# Fitting a nanobody to a DUF3253 domain-containing protein

How do you cover a small greasy patch when it is ringed by charges? The mostly helical site on this DUF3253 domain-containing protein set alanine, leucine and valine side chains among glutamates, arginines and glutamines. A binder had to fit the nonpolar surface while leaving the polar groups with partners.

The target sequence: MSCVSDEQVRACILVMCAERGTEKSVCPSECARRLAEGHHDAWRGLMAVVREQGAQLAHDGRIHVLQKNQRVDPRTARGPIRYRIARAEQQQQQQQHQHQQQQ

The starting binder, a 113-residue nanobody: QVQLVESGGGLVQPGRSLRLSCAASGYTLEDSANAWYRQAPGKQRELVASIINPSFISYADSVKGRFTISRDNGKNTVYLQMNSLKPEDTAVYYCNVIAKNYWGQGTQVTVSS

Modelled complex:
């Protein structure tokens, strides 16, 4: 039984990126450690799902995956990456909010 | 169809409290991740509080110690308890299902003497 769902992993990445803002970034291990808080060393087991959900969020345009402060494709990137909230994510949320308000 | 309906906003004097509610229909909030955002006139929408699970709750620095997010899974409702309200808390407050990007229509909070 998983203690953390895919929805919760995606939400963790999004919340931490939003808290960090459009000019800073978050590394995947920070997300994994936050999700595993209270469970010694459990964060390493979350690294794969964090990276998978981060890649999906980037594909969906909600975050950017970065290396050396440049956007990269998470499927082919090698080495350390970071996540940053996408400016299009801010615009998408406002468009969806306005659409939902009219329903 | 998913709906999020915020309530509990109003006009209050500084130092008073309000409790916002966000009732969800068409979507179960248990095991999901929820947030409150606010948007003041002329400003960008900002994250105020989030609950991913009971041990992963986050707050904006400007509201820490004054606001408390909680969820009642039996009522499928997320709350924001806002204590010691200040004029700078004046905004439309929105609830949100984070990963699904579902939003409510908002409830106005105005803090003014």
């Amino acid at each position: 039984m998983s203690c953390v769902s895919d929805e919760q992993v995606r939400a963790c990445i999004l919340v931490m990126c939003a808290e960090r803002g459009t000019e800073k970034s978050v590394c995947p291990s920070e997300c994994a450690r936050r999700l595993a808080e209270g469970h010694h060393d459990a964060w390493r087991g979350l690294m794969a799902v964090v990276r998978e959900q981060g890649a999906q969020l980037a594909h969906d345009g909600r975050i950017h995956v970065l290396q050396k402060n440049q956007r990269v494709d998470p499927r082919t990137a090698r080495g350390p990456i970071r996540y940053r909230i996408a400016r299009a994510e801010q615009q998408q949320q406002q468009q969806q909010h306005q659409h939902q308000q009219q329903q | 169809q998913v709906q999020l309906v915020e309530s509990g906003g109003g006009l209050v004097q500084p130092g008073r409290s309000l409790r916002l509610s966000c009732a969800a229909s068409g979507y179960t909030l248990e095991d999901s991740a929820n947030a409150w955002y606010r948007q003041a006139p002329g400003k960008q929408r900002e994250l105020v509080a989030s609950i991913i699970n009971p041990s992963f709750i986050s707050y904006a620095d400007s509201v820490k110690g004054r606001f408390t997010i909680s969820r009642d899974n039996g009522k499928n409702t997320v709350y924001l308890q806002m204590n010691s309200l200040k004029p700078e808390d004046t905004a439309v407050y929105y609830c949100n299902v984070i990963a699904k990007n579902y939003w409510g229509q908002g409830t106005q909070v105005t803090v003014s003497s």

All structures here were computed rather than measured, so read every effect on binding as a prediction. Residues are numbered sequentially along each chain, not by an antibody scheme. Swaps were always made in the binder, and each mutant was compared with the parent sequence, meaning the best design up to that point.

Mutant 1. F56D and S58N in CDR2 were combined with N101V in CDR3. F56 had rested against the target's C12, R34 and L35, while S58 hydrogen-bonded to target E19 and N101 to target Q96, also touching R62. The trio was predicted to be severely damaging. No reliable binding pose emerged, and with three contact points changed together, none could be singled out.

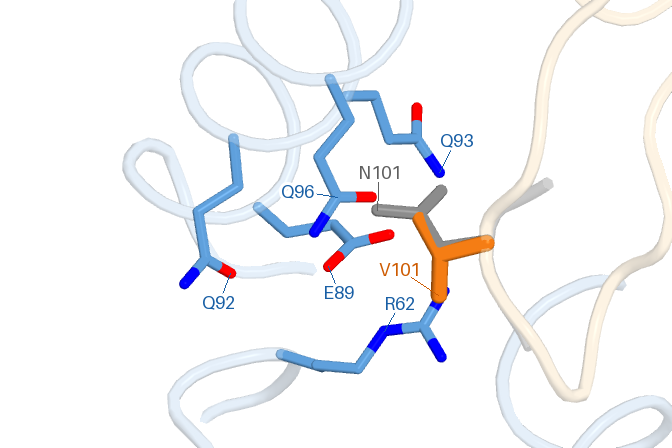
N101V near target R62, Q93 and Q96, with the mutant overlaid on the earlier pose; old side chains are gray, new ones orange and target residues blue. Dashes in these pictures mark polar contacts in a single prediction; the text follows the consensus of the predictions, so the two can differ.

Mutant 2. Y27V replaced a CDR1 tyrosine that hydrogen-bonded to target E7. The swap was predicted to be tolerated, with no real gain, and the parent sequence stayed. Valine made no lasting contact, but binder K100 formed a salt bridge with E7, which may have offset the loss.

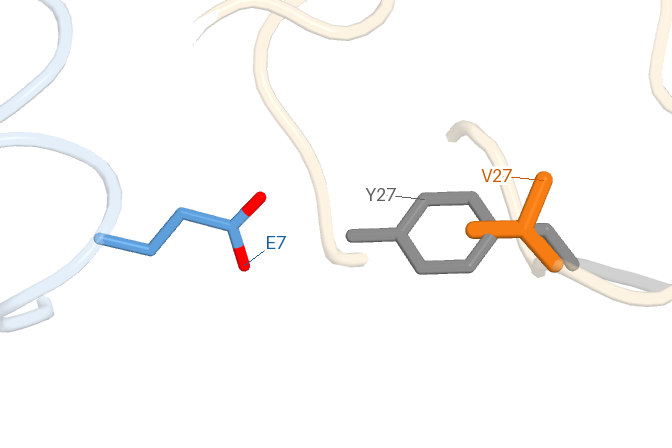
Y27V beside target E7.

Mutant 3. F56N put a small amide in place of the ring lying against target C12, R34 and L35. This was predicted to be plainly advantageous, and it became the parent sequence. N56 packed against target R34 and hydrogen-bonded to both its backbone and its side chain, and binder S58 gained a bond to R34 too. Binder I52 and S55 each lost a backbone hydrogen bond, but polar partners apparently suited this arginine better than a nonpolar ring did.

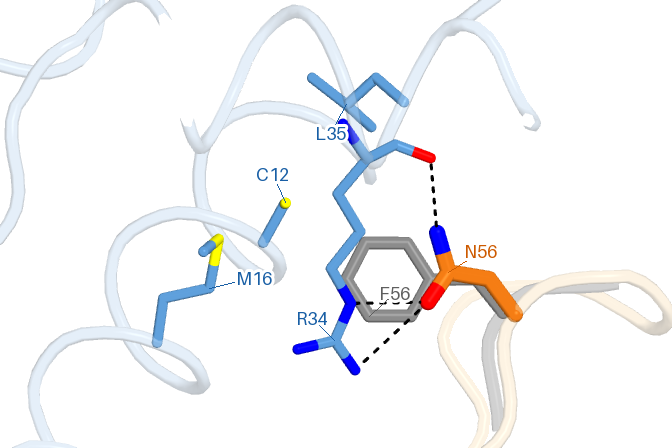
F56N with target C12, M16, R34 and L35.

Mutant 4. A33P in CDR1 came with I98L and Y102E in CDR3. A33 had only grazed target E7 and A11, and Y102 had no regular partner. I98 had covered target A11, L14 and V15, its backbone bonded to R62. The prediction was plainly damaging. In a shifted pose, P33 packed against target E7, Q8 and A11, but L98 lost L14 and binder A99 lost its backbone bond to R62. Leucine's different branching may have fitted poorly, though it was not tested alone.

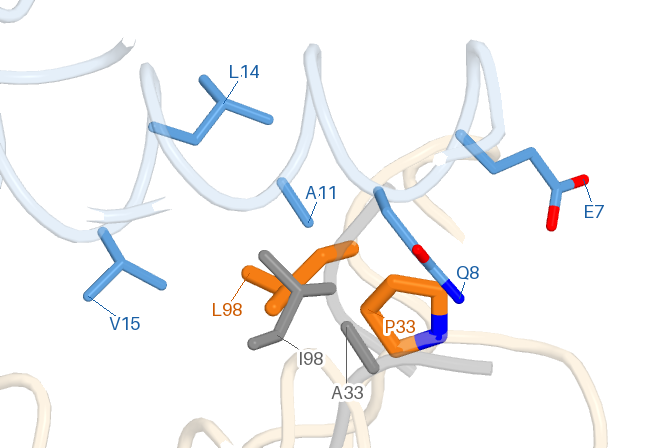
I98L and A33P with target E7, Q8, A11, L14 and V15.

Mutant 5. A33V alone enlarged the alanine that brushed target E7 and A11. Two extra methyl groups were predicted to be severely damaging. V33 did pack against target Q8 and A11, so the contacts offered no obvious explanation. Perhaps a branched side chain sat awkwardly so near the helix.

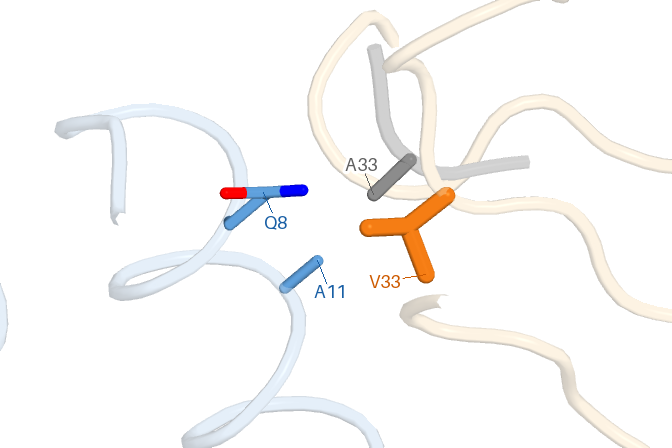
A33V against target Q8 and A11.

Mutant 6. I52L, S58I and Y102H were made together. CDR2's I52 had leaned on target Q8 and C12, S58 had bonded to target E19 and R34, and Y102 had no steady contact. Modelling marked the set as heavily damaging and found no dependable pose. Isoleucine could not replace the hydroxyl that served two charged residues, which was one plausible cause.

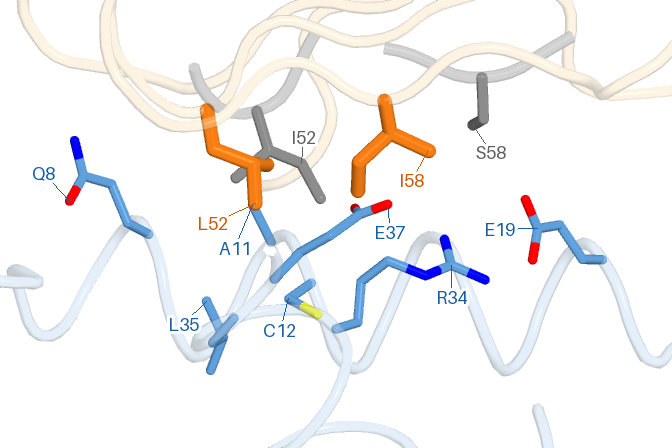
I52L and S58I among target Q8, A11, C12, E19, R34 and L35.

Mutant 7. I52E placed an acid where isoleucine had met target Q8 and C12. This too was predicted to be severely damaging, leaving no trustworthy pose. A carboxylate is costly to strip of water, and this largely uncharged stretch of helix probably offered little in return.

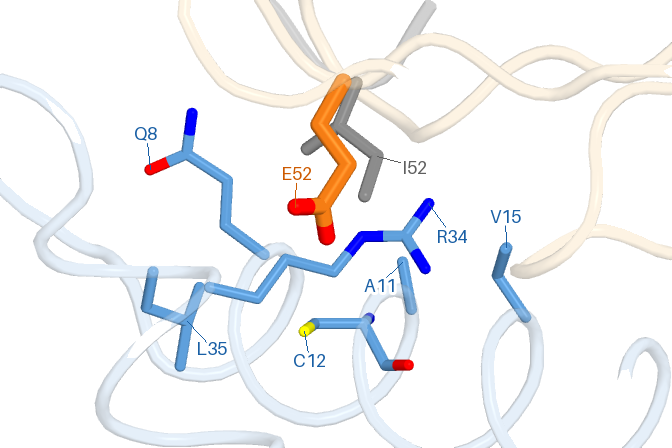
I52E with target Q8, A11, C12, V15, R34 and L35.

Mutant 8. A33G, I98F and Y102P altered the alanine skimming target E7 and A11, the isoleucine on target A11, L14 and V15, and the noncontacting tyrosine. Together they were predicted to be very damaging. F98 kept the isoleucine's contacts and G33 barely reached A11, while binder A99 lost its backbone bond to target R62. A bulky ring or a backbone-restricting proline could have disturbed CDR3.

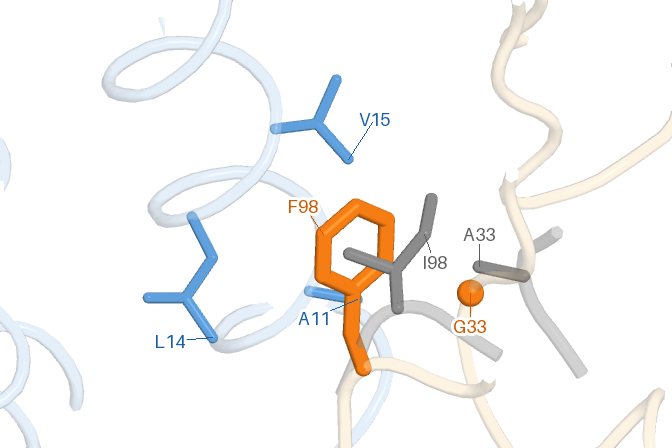
I98F and A33G with target A11, L14 and V15.

Mutant 9. I98Y changed only the residue that covered target A11, L14 and V15 and bonded through its backbone to R62. The computed effect was severely damaging. Tyrosine reached target L14, V15 and A18 but gave up A11 and the R62 bond. Binder S50 also lost target V15, and S58 lost target R34. The ring seemed too large to sit on the patch without displacing its neighbors.

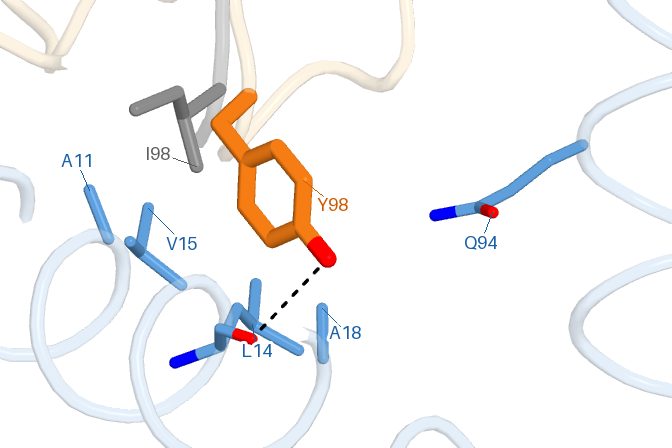
I98Y with target A11, L14, V15, A18 and Q94.

Mutant 10. Y27K offered a positive charge in place of the tyrosine bonded to target E7. It was predicted to be plainly damaging. K27 did form a salt bridge with E7, so the contacts did not account for the decline. Exposed salt bridges often yield little, since water already satisfies both charges.

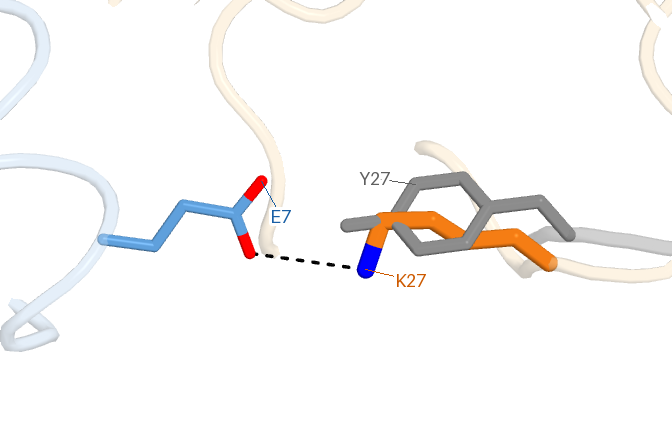
Y27K beside target E7.

Mutant 11. Y27N, S50G and Y102M replaced the tyrosine bonded to target E7, a CDR2 serine touching target V15, and the tyrosine with no partner. A strongly damaging effect was predicted. None of the new residues held a contact. Since Y27V had shed the E7 bond harmlessly, the lost V15 packing or glycine's flexibility was a reasonable, unproven suspect.

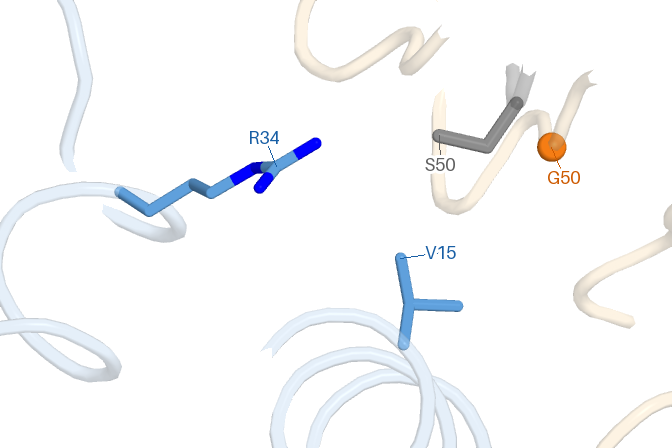
S50G near target V15 and R34.

Mutant 12. A33Y put a large aromatic where alanine had lightly touched target E7 and A11. The swap was predicted to be severely damaging, and no convincing pose was found. Alongside A33V, this suggested little room for a side chain projecting toward the helix.

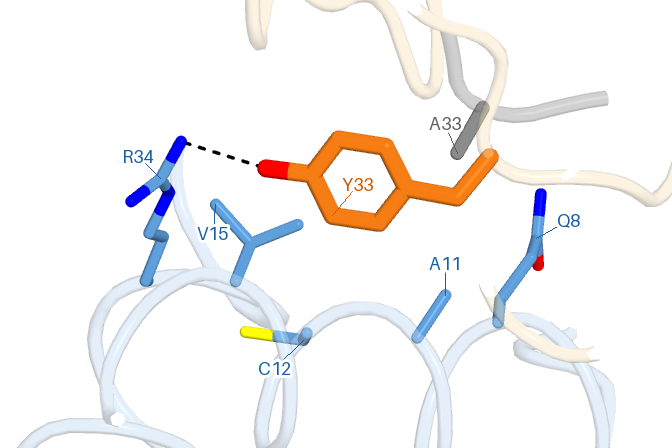
A33Y with target Q8, A11, C12, V15 and R34.

Mutant 13. S32A, N56F and I98V changed a CDR1 serine grazing target E7, the asparagine bonded to target R34, and the isoleucine on target A11, L14 and V15. The combination was predicted to be plainly damaging. A32 still grazed E7, and V98 kept A11, L14 and the R62 backbone bond. F56 regained its old packing, but the bonds from positions 56 and 58 to R34 vanished. Undoing mutant 3 likely explained at least part of the decline.

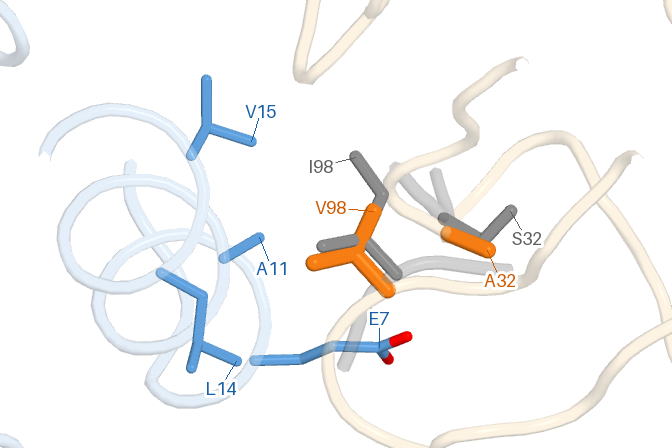
I98V and S32A with target E7, A11, L14 and V15.

Mutant 14. A33P and I98V were joined by N34V in CDR1. A33 had barely met target E7 and A11, binder N34 had no steady contact, and I98 had covered target A11, L14 and V15. The three were predicted to be plainly advantageous, and all entered the parent sequence. P33 packed against target E7, Q8 and A11, and binder S32 gained a hydrogen bond to E7. V98 held A11, L14 and the R62 bond, while V34 had no target partner. Proline's compact ring may have braced the loop against the helix, but it had also appeared in mutant 4, so the credit belonged to the combination.

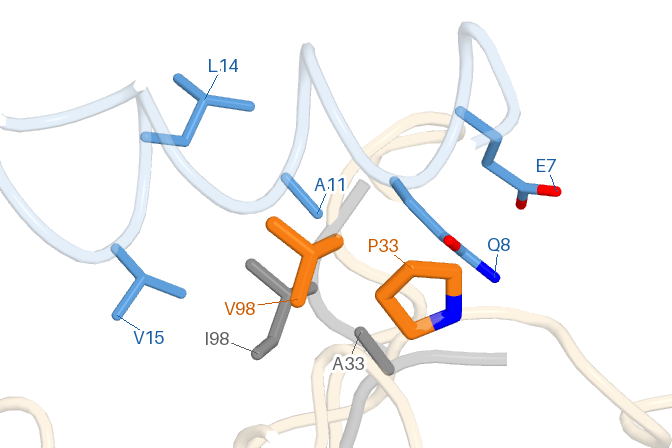
I98V and A33P with target E7, Q8, A11, L14 and V15.

Mutant 15. P33A, V34N and N56F restored three starting residues. They removed the proline on target E7, Q8 and A11, the noncontacting valine, and the asparagine bonded to target R34. This reversal was predicted to be severely damaging. A33 made only glancing contact, F56 packed on target C12 and R34, and binder S32 and S58 lost their bonds to E7 and R34, respectively. Only I98V remained, and it apparently could not sustain the gains alone.

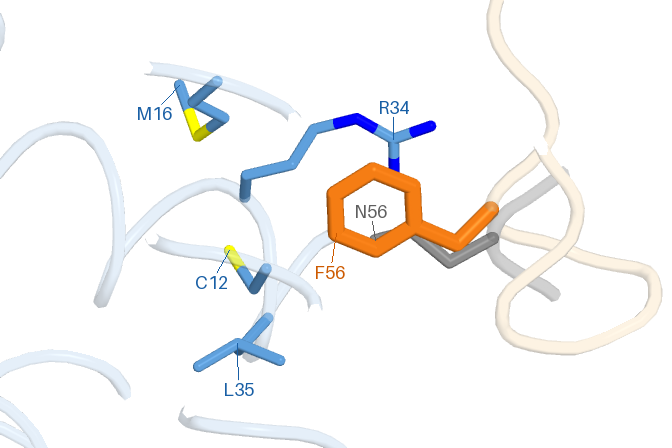
N56F with target C12, M16, R34 and L35.

Mutant 16. Y27R, P33D and S58Y replaced the tyrosine bonded to target E7, the proline on target E7, Q8 and A11, and the serine linking target E19 and R34. The predicted outcome was badly damaging. The pose shifted, and although R27 formed a salt bridge with E7, D33 touched only A11 and Y58 merely packed on E19. Binder S32 and N56 lost their bonds to the E7 and R34 side chains. An acid near E7 and a bulky residue at 58 could each have contributed.

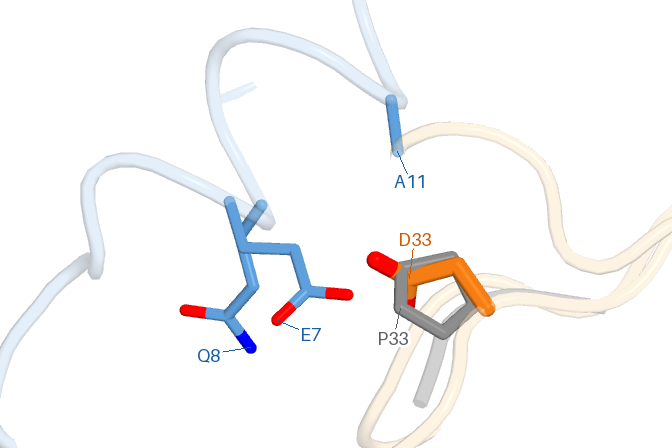
P33D with target E7, Q8 and A11.

Mutant 17. D31K, S50P and S58T changed a CDR1 aspartate skimming target Q8, the serine on target V15, and the serine bonded to target E19 and R34. They were predicted to be severely damaging. The binder adopted a different pose, with P50 still on V15, K31 out of contact and T58 just brushing target R62. Proline may have distorted the strand leading into CDR2, though no swap was isolated.

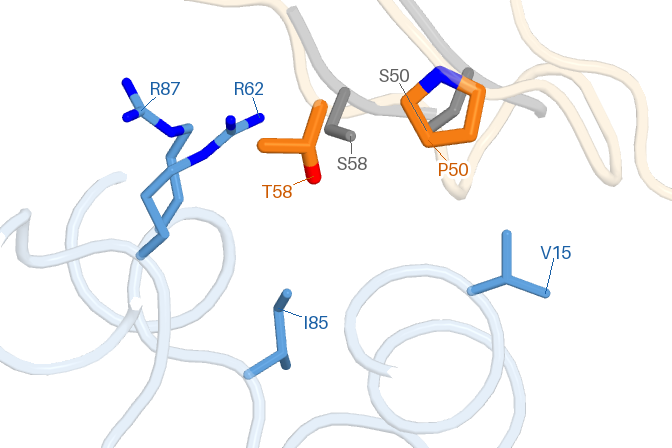
S58T and S50P near target V15, R62, I85 and R87, with the old binder overlaid on the new pose.

Mutant 18. D31I made the aspartate that skimmed target Q8 nonpolar. Predicted to be tolerated, it offered no clear advantage and was not kept. I31 barely reached Q8 either, while framework R45 picked up a bond to target Q93. Position 31 probably lay too far out for its chemistry to matter much.

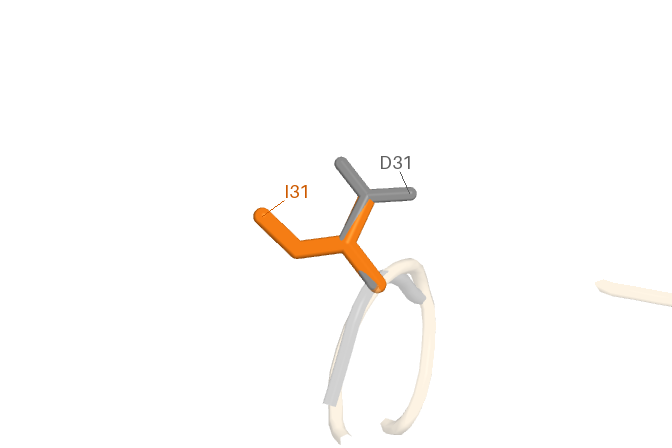
D31I, with no target residue close enough to be drawn.

Mutant 19. I52V trimmed one carbon from the side chain on target Q8 and C12. The swap was predicted to be tolerated, an even trade that left the parent sequence in place. V52 kept both contacts and added target A11, while binder Y27 lost its bond to target E7. Valine shares isoleucine's branched, nonpolar character, which likely preserved the fit.

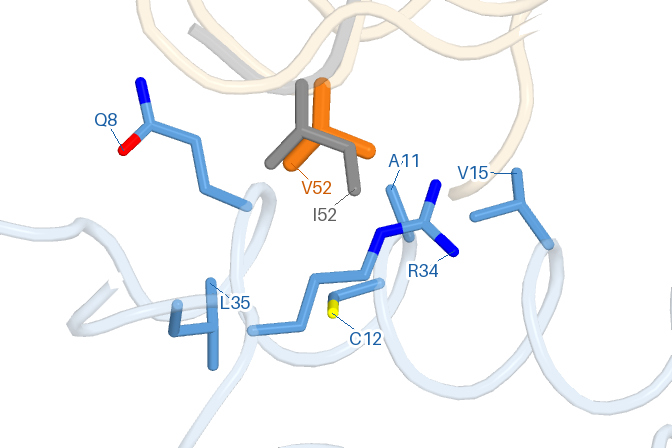
I52V with target Q8, A11, C12, V15, R34 and L35.

The best design was mutant 14, carrying A33P, N34V, F56N and I98V. It was predicted to be far better than the start, with a confidently modelled interface.

Its sequence: QVQLVESGGGLVQPGRSLRLSCAASGYTLEDSPVAWYRQAPGKQRELVASIINPSNISYADSVKGRFTISRDNGKNTVYLQMNSLKPEDTAVYYCNVVAKNYWGQGTQVTVSS

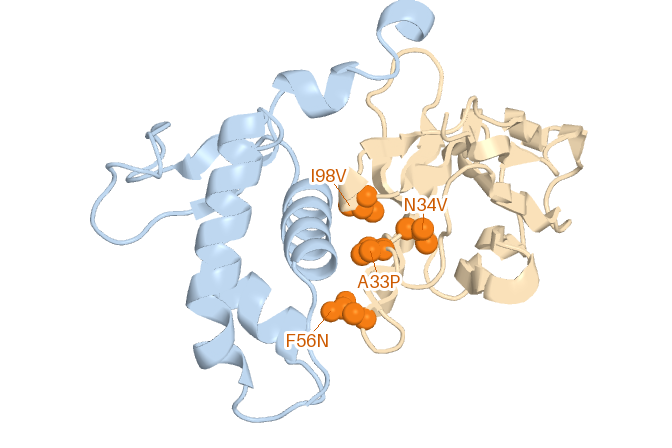
The final complex, with the target in pale blue, the binder in pale orange and side chains that differ from the start as orange spheres.

What did this target want? Along the helix from target E7 to A18, the predictions favored compact, mostly nonpolar side chains: proline at binder position 33, isoleucine or valine at 52, and valine at 98, with L47 and S50 covering target V15. P33 and V98 were favored as a set with binder V34, whose role remained unclear.

Around that patch, the predictions favored neutral hydrogen-bonding groups. Binder N56 engaged target R34, S58 linked R34 with E19, and S32 met E7. Target R62 was held by N101 and the backbone of residues 98 and 99. Position 31 and the hydrogen bond from Y27 seemed to matter less.

The predictions argued against valine or tyrosine at 33, an aromatic ring at 98, an acid at 52 and a return to phenylalanine at 56. Every mutant that replaced S58 fared badly, though always alongside other swaps, and a positive charge at 27 never paid off despite pairing with target E7. Overall, the models favored a close fit on the helix, edged with small polar side chains.